Substitutions in an antibody Fv designed against a HicA family toxin

The target is an addiction module toxin of the HicA family from Actinomycetes bacterium: MVDPRFPSMKAKQLRRVIDRLGYVRARKGSGSHQTLKAPGRPTIVWAHHDGATLAPGLVHAVLCKQIGLDVEEALALLSKKGR

The starting Fv, numbered sequentially along its heavy (HC) and light (LC) chains, is: VH: DVQLQESGPSLVKPSQTLSLTCSVTGDSVTSNFWSWIRKFPGNRLEYMGFVNPSGNADYNPSLKSRISITRDTSKNQYYLDLNSVTTEDTATYYCANNALRYWGQGTLVTVSA VL: DIVLTQSPATLSVTPGNSVSLSCRASQSSTSLPHWYQQKSHESPRLLIKYTFMRNSGIPSRFSGSGSGTDFTLSINSVETEDFGMYFCQQAYPLTMTFGGGTKLEIK

Here is the predicted structure of the unmutated complex.
Amino acid sequence: MVDPRFPSMKAKQLRRVIDRLGYVRARKGSGSHQTLKAPGRPTIVWAHHDGATLAPGLVHAVLCKQIGLDVEEALALLSKKGR
Amino acid sequence: DVQLQESGPSLVKPSQTLSLTCSVTGDSVTSNFWSWIRKFPGNRLEYMGFVNPSGNADYNPSLKSRISITRDTSKNQYYLDLNSVTTEDTATYYCANNALRYWGQGTLVTVSA
Amino acid sequence: DIVLTQSPATLSVTPGNSVSLSCRASQSSTSLPHWYQQKSHESPRLLIKYTFMRNSGIPSRFSGSGSGTDFTLSINSVETEDFGMYFCQQAYPLTMTFGGGTKLEIK
Repeated sequence: MVDPRFPSMKAKQLRRVIDRLGYVRARKGSGSHQTLKAPGRPTIVWAHHDGATLAPGLVHAVLCKQIGLDVEEALALLSKKGR
Repeated sequence: DVQLQESGPSLVKPSQTLSLTCSVTGDSVTSNFWSWIRKFPGNRLEYMGFVNPSGNADYNPSLKSRISITRDTSKNQYYLDLNSVTTEDTATYYCANNALRYWGQGTLVTVSA
Repeated sequence: DIVLTQSPATLSVTPGNSVSLSCRASQSSTSLPHWYQQKSHESPRLLIKYTFMRNSGIPSRFSGSGSGTDFTLSINSVETEDFGMYFCQQAYPLTMTFGGGTKLEIK
């Protein structure tokens, strides 16, 4: 089920990719929960602290299942190009 | 592959509602975000808004009081309604997917008395 | 909220030469802009996604770069089919904004 090309990563690193898609916090939530919105993309809830390590399956699910990116587009954004 | 085609009137009178249809083939209107963009004389592009997979829309704030984007899942079409038009709404109107990778051919709508 | 300023407005070039097109954002953003080409009587064509990523089918002579507020589309060895309008676009904070465009024309 998990595409083996997807890496694990720190939540902070995945959040940078999400931000590059144009996501911004829509409102300040209590605690670690944030609602993120971007033009032309689904709203997502971000509830991960920066130091958490996210498993490959979660990285894949966030980018491809929740946000709806093609696998190749997601993998390209996860590469170090553009850092 | 995905194809989009705009249809609707080419001439609309001031104060009327501009209504356009986008017909989608190769993808479902429920599977993606679908957008309207317009290009004014002088080559300025303006993003107008989108409809999401759940049927909810979001609009450019400059148009929010006048615009409606809706869809018909049985016809695989989505629609633009722009109310109370003026000559400043004269533009080529494009439908597109939200990634702006697939665009219709565009339809010129002239607003003139 | 972001205004995208493209320069120059018109760029004249002899085929075979290389050019760079500028897009400047009015404020910094984490969002990565995209580039589109539009030839006369055609719909816009997505060239570069997320500042760097060539869209499928785009020739390698097209490349993008930049960060912060300054972004560049580069075309190495311009070909006659490259003439037309070029637009940058950025999604931030809650709307999509296009630049005013650069017209690439034959010198």

All structures and changes in binding described here are computed, and none has been confirmed by measurement.

The first variant, LC S31H + LC F52Y, scores far below the starting design. LC S31 grazes target D19, R20 and G22, and LC F52 rests against target G82. Both substitutions add bulk, which may crowd these sites, but the variant cannot be placed reliably on the target.

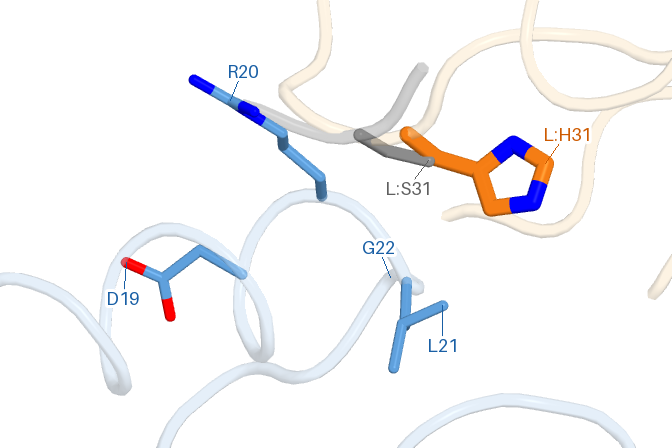
LC S31H near target D19, R20 and G22, with the old side chain gray, the new one orange and target residues blue. In every panel, a dashed line is a polar contact in that particular model; a bond that most other predictions lack is treated as absent in the text.

HC F50Q + HC N98Y + LC S31L + LC F52G is predicted to impair binding severely. HC F50 and HC N98 originally lie against target G40, the asparagine hydrogen bonding to its backbone. Disturbing that pair and removing both phenylalanine rings could cost packing, although the new contacts are uncertain.

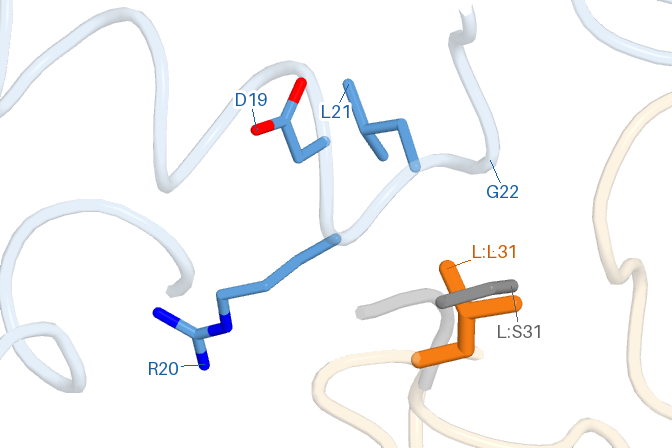
LC S31L beside target D19, R20, L21 and G22.

With HC F33I + HC N98H + LC F52T + LC Y92W, predicted affinity is much lower. The ring of HC F33 covers target G40, R41 and P42, and LC Y92 meets target V24. No dependable pose emerges to show which substitution is responsible.

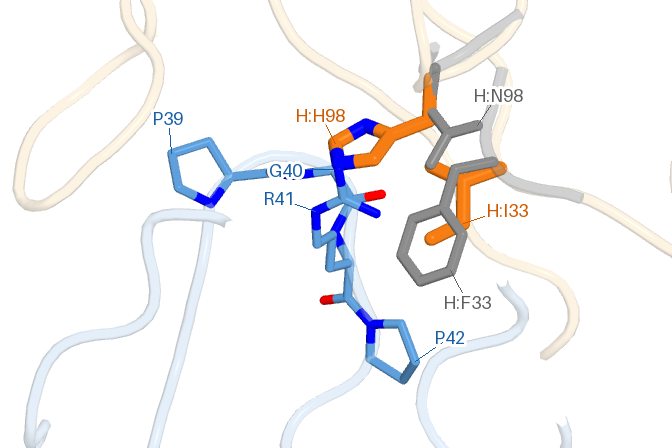
HC F33I + HC N98H overlaid on the earlier pose, near target P39 to P42.

LC S31A + LC M96I scores above the starting design and becomes the running best. LC A31 brushes target D19, R20 and G22 as the serine did, and LC I96 keeps the methionine's nonpolar contact with target P39. These unchanged contacts do not explain the gain.

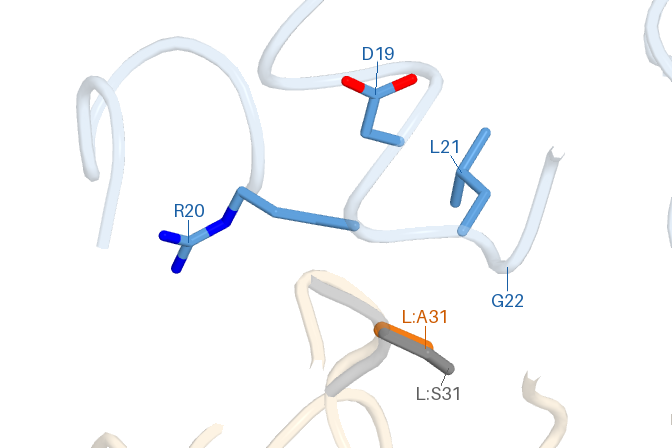
LC S31A beside target D19, R20, L21 and G22.

Predicted affinity is far lower for LC L32F + LC Y50G + LC Y92T + LC T95F, which has no reliable pose. In the running best, LC Y50 lies across target L21, E73 and L77 and hydrogen bonds to target R41 and E73. Glycine offers neither ring nor hydroxyl, a plausible cause, though the accompanying substitutions may contribute.

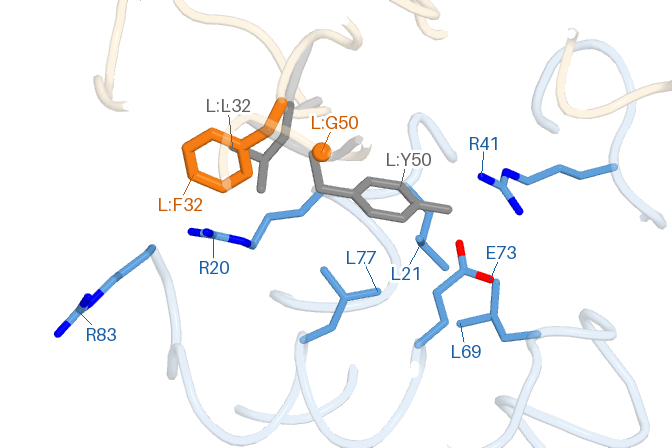
LC Y50G + LC L32F overlaid on the earlier pose, near target R20, L21, R41, E73 and L77.

HC F33R + LC Y50F + LC A91K + LC L94V scores far below the running best. Phenylalanine lacks the hydroxyl with which LC Y50 can bond to target R41 and E73. Long cationic side chains also replace HC F33, next to target R41, and LC A91, against target P39. Repulsion and crowding are possible, but the geometry is unresolved.

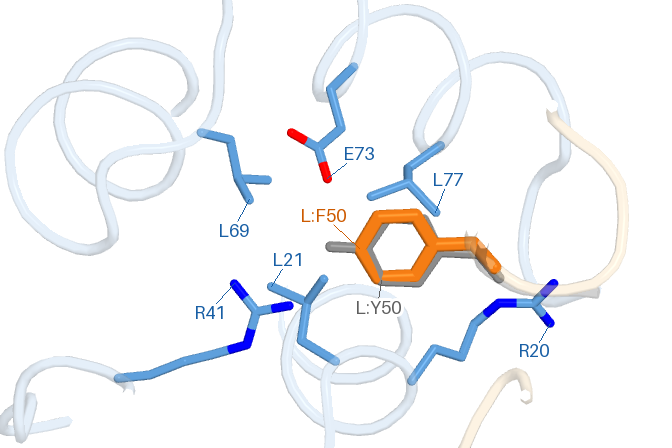
LC Y50F overlaid on the earlier pose, near target L21, R41, E73 and L77.

LC T30Y + LC A31N + LC L32N + LC F52Y is predicted to impair binding greatly. Beforehand, LC T30 and LC L32 hydrogen bond to the backbone of target D19 and R20, respectively, and LC F52 meets target K80. Replacing three consecutive residues may disturb the fit of CDR-L1 against this helix, though no trustworthy model shows it.

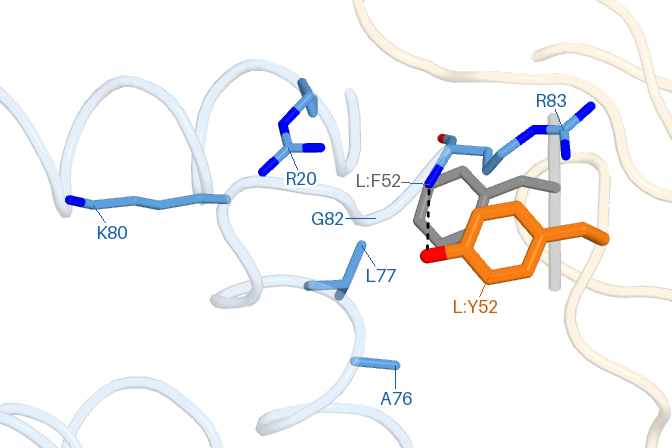
LC F52Y near target L77, K80 and G82.

For LC L32G + LC L94A, predicted affinity is much lower. LC L32 leans on target R20, and LC L94 on target V24 and K37. The variant's placement is uncertain, but shortening both leucines probably removes useful nonpolar surface.

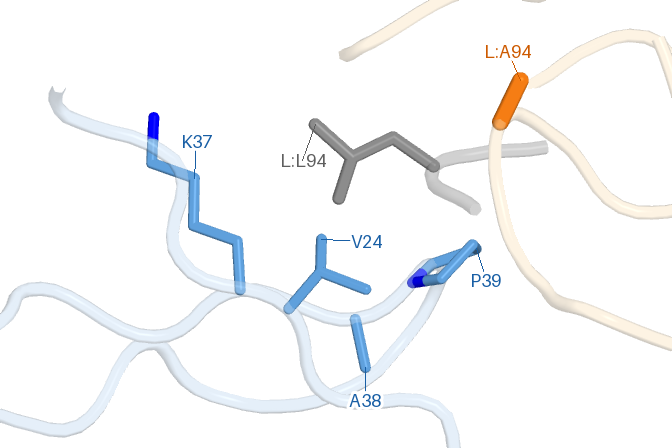
LC L94A overlaid on the earlier pose, near target V24, K37 and P39.

HC F33P + LC P93G is predicted to improve binding, and both substitutions are carried forward. HC P33 still covers target G40, R41 and P42, so this contact needs no aromatic ring. LC G93, like the proline before it, only skims target G22, V24 and P39. The contacts leave the gain unexplained, though a change in loop shape is possible.

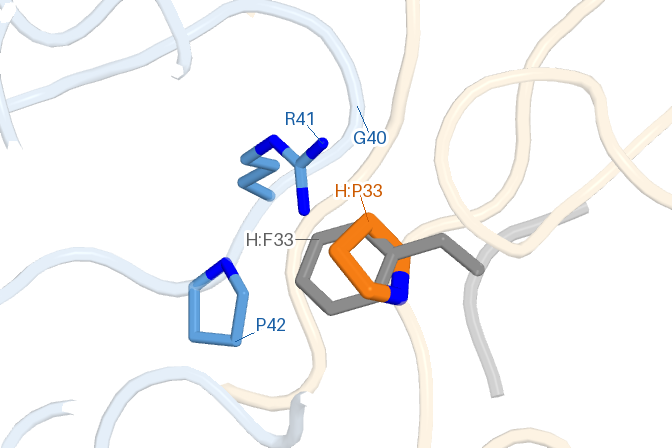
HC F33P beside target G40, R41 and P42.

LC A31V + LC L32I + LC L94V + LC T95V scores far below the new running best. LC V31 moves against target G22, but LC I32, while still touching target R20, loses its backbone hydrogen bond. LC T30 likewise loses its bond to target D19, and LC V94 no longer reaches target K37. Adjacent beta-branched residues may shift the CDR-L1 backbone out of register.

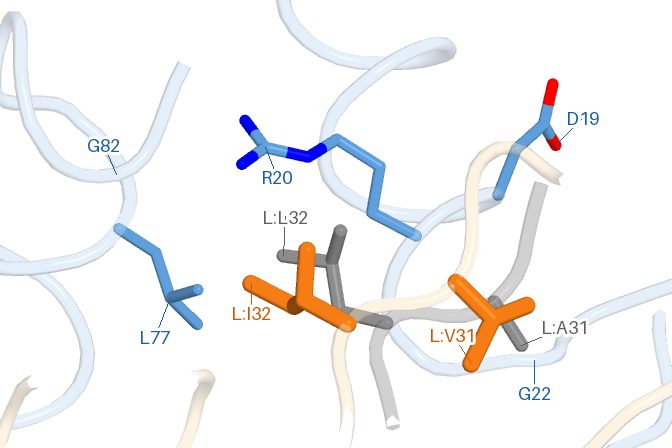
LC L32I + LC A31V near target D19, R20 and G22.

With HC N52D + HC N98D + HC A99P + LC I96M, predicted affinity is higher, and this variant becomes the running best. HC P99 sits against target G40 and R41, which alanine only grazed, and HC Y47 gains a hydrogen bond to the target G40 backbone. HC D52 merely brushes target T43, HC position 98 has no stable contact before or after, and the restored LC M96 keeps target P39. The proline ring plausibly adds packing and stiffens CDR-H3, but its effect is not isolated.

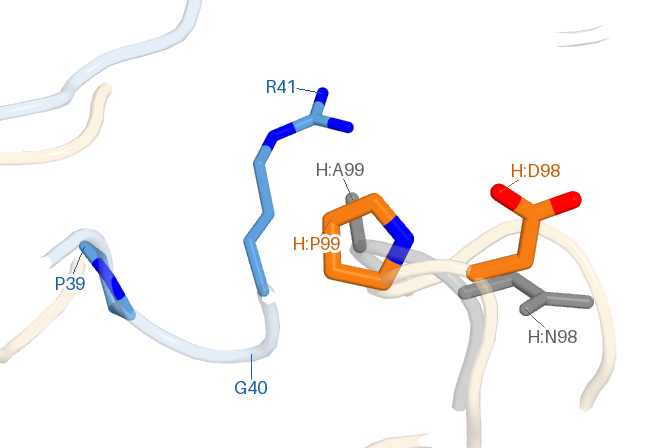
HC A99P + HC N98D near target P39, G40 and R41.

HC D58W + HC P99T is predicted to impair binding sharply. Tryptophan forfeits the salt bridge from HC D58 to target K37 and finds no lasting contact. HC T99 only skims target R41, and HC Y47 loses its hold on target P39 and G40. A new contact between LC L94 and target V24 evidently does not compensate.

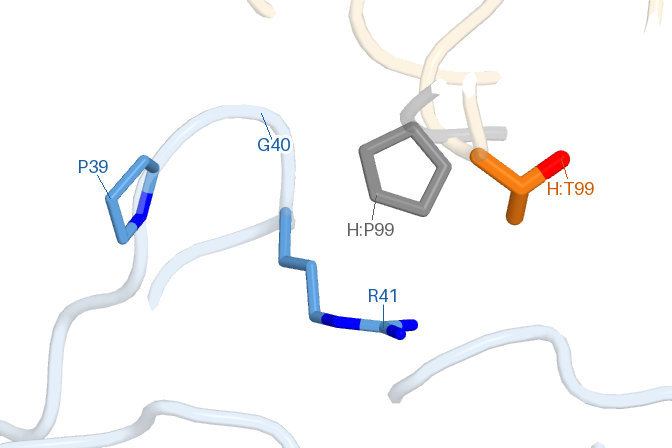
HC P99T beside target P39, G40 and R41.

HC D58L + LC Y50A scores far below the running best. The complex cannot be modelled with confidence, but leucine cannot form the salt bridge to target K37, and alanine cannot link target R41 and E73. Either loss could matter.

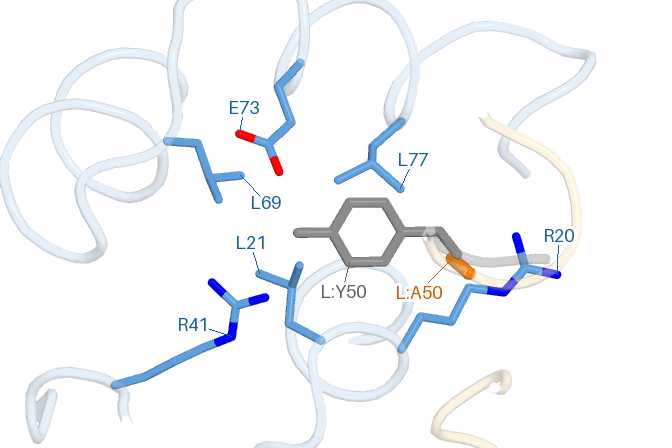
LC Y50A overlaid on the earlier pose, near target L21, R41, E73 and L77.

Predicted affinity is lower for HC P33A + LC L32G + LC L94Y + LC M96Y. LC Y94 adds contact with target V24, and LC Y96 a hydrogen bond to the target P39 backbone. However, LC G32 loses the packing and backbone bond at target R20, HC A33 cedes target P42 to HC P53, and HC D98 approaches the like charge of target D70. These costs appear to outweigh the gains.

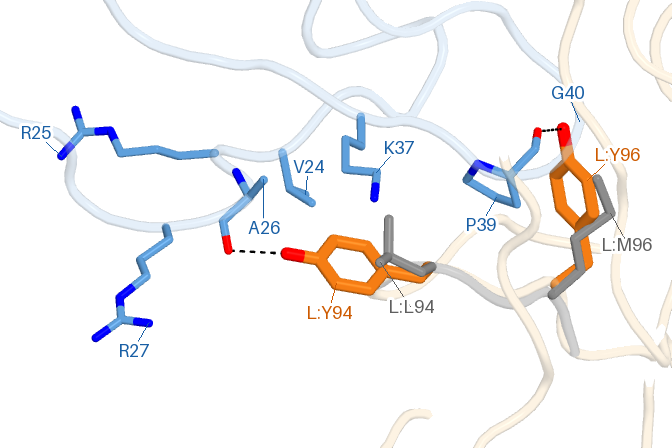
LC L94Y + LC M96Y near target V24, K37 and P39.

HC P99G + LC A91N is predicted to impair binding severely. LC N91 keeps the alanine's contact with target P39, while LC Y92 gains target V24 and LC G93 a backbone bond to target G22. HC G99, however, lets go of target G40 and R41, which again suggests that the proline matters.

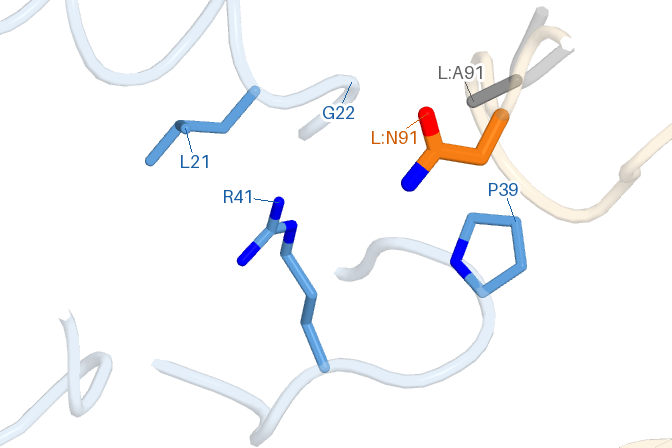
LC A91N near target L21, G22, P39 and R41.

HC D58H + LC K49Y + LC Y50I + LC T95L has a much lower predicted affinity and no credible pose. It removes the salt-bridge partners of target K37 (HC D58) and target E73 (LC K49), along with the LC Y50 hydroxyl. The loss of these polar interactions is a likely cause.

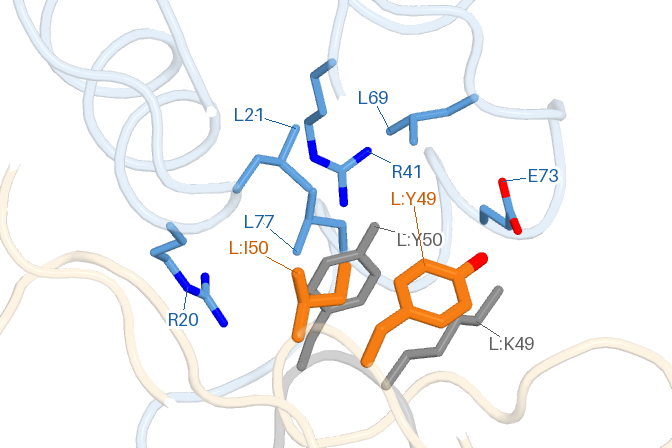
LC Y50I + LC K49Y near target L21, R41, E73 and L77.

LC T30S + LC K49M scores about level with the running best and is not adopted. Serine keeps the contact with target D19. Methionine gives up the salt bridge to target E73, but HC R101 switches from target D70 to E73, which may cushion the loss.

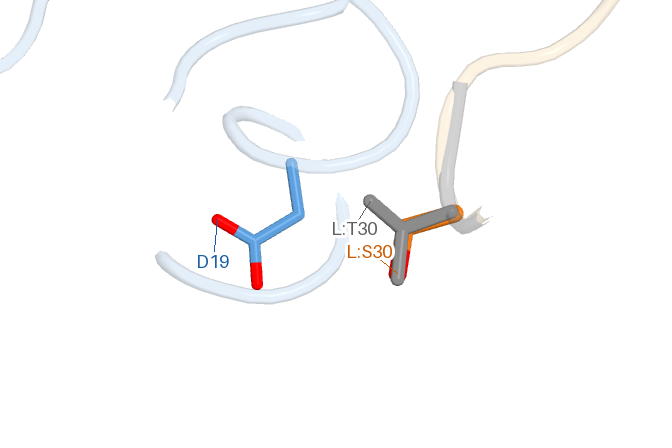
LC T30S beside target D19.

The best design overall carries HC F33P + HC N52D + HC N98D + HC A99P + LC S31A + LC P93G. Its interface is confidently modelled, and its predicted affinity is far higher than that of the start. Its sequence is: VH: DVQLQESGPSLVKPSQTLSLTCSVTGDSVTSNPWSWIRKFPGNRLEYMGFVDPSGNADYNPSLKSRISITRDTSKNQYYLDLNSVTTEDTATYYCANDPLRYWGQGTLVTVSA VL: DIVLTQSPATLSVTPGNSVSLSCRASQSSTALPHWYQQKSHESPRLLIKYTFMRNSGIPSRFSGSGSGTDFTLSINSVETEDFGMYFCQQAYGLTMTFGGGTKLEIK

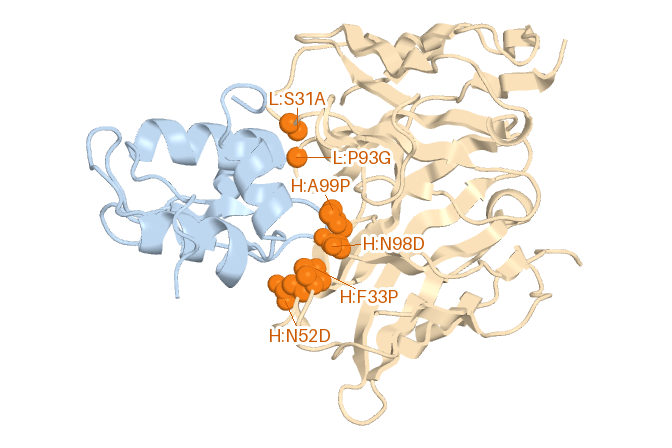
The final complex, with the target pale blue, the binder pale orange and side chains that differ from the start as orange spheres.

The predictions favor close packing around the target loop from P39 to P42, with prolines at HC 33 and HC 99, aromatic rings at HC Y47 and HC F50, a small residue at LC 91 and methionine or isoleucine at LC 96. Along the target helices, they favor tyrosine at LC 50, which both packs and hydrogen bonds, the nonpolar LC M53, and leucine at LC 32 with its backbone bond to target R20 intact. Target K37 is best matched by an acid at HC 58 and leucine at LC 94. HC R101 and LC K49 pair with target D70 and E73, although the lysine appears replaceable.

Because every variant combines substitutions, these preferences remain inferences. The predictions argue against replacing LC Y50, LC L32 or HC P99, removing the charge at HC 58, shortening LC L94, or enlarging LC positions 31 and 91.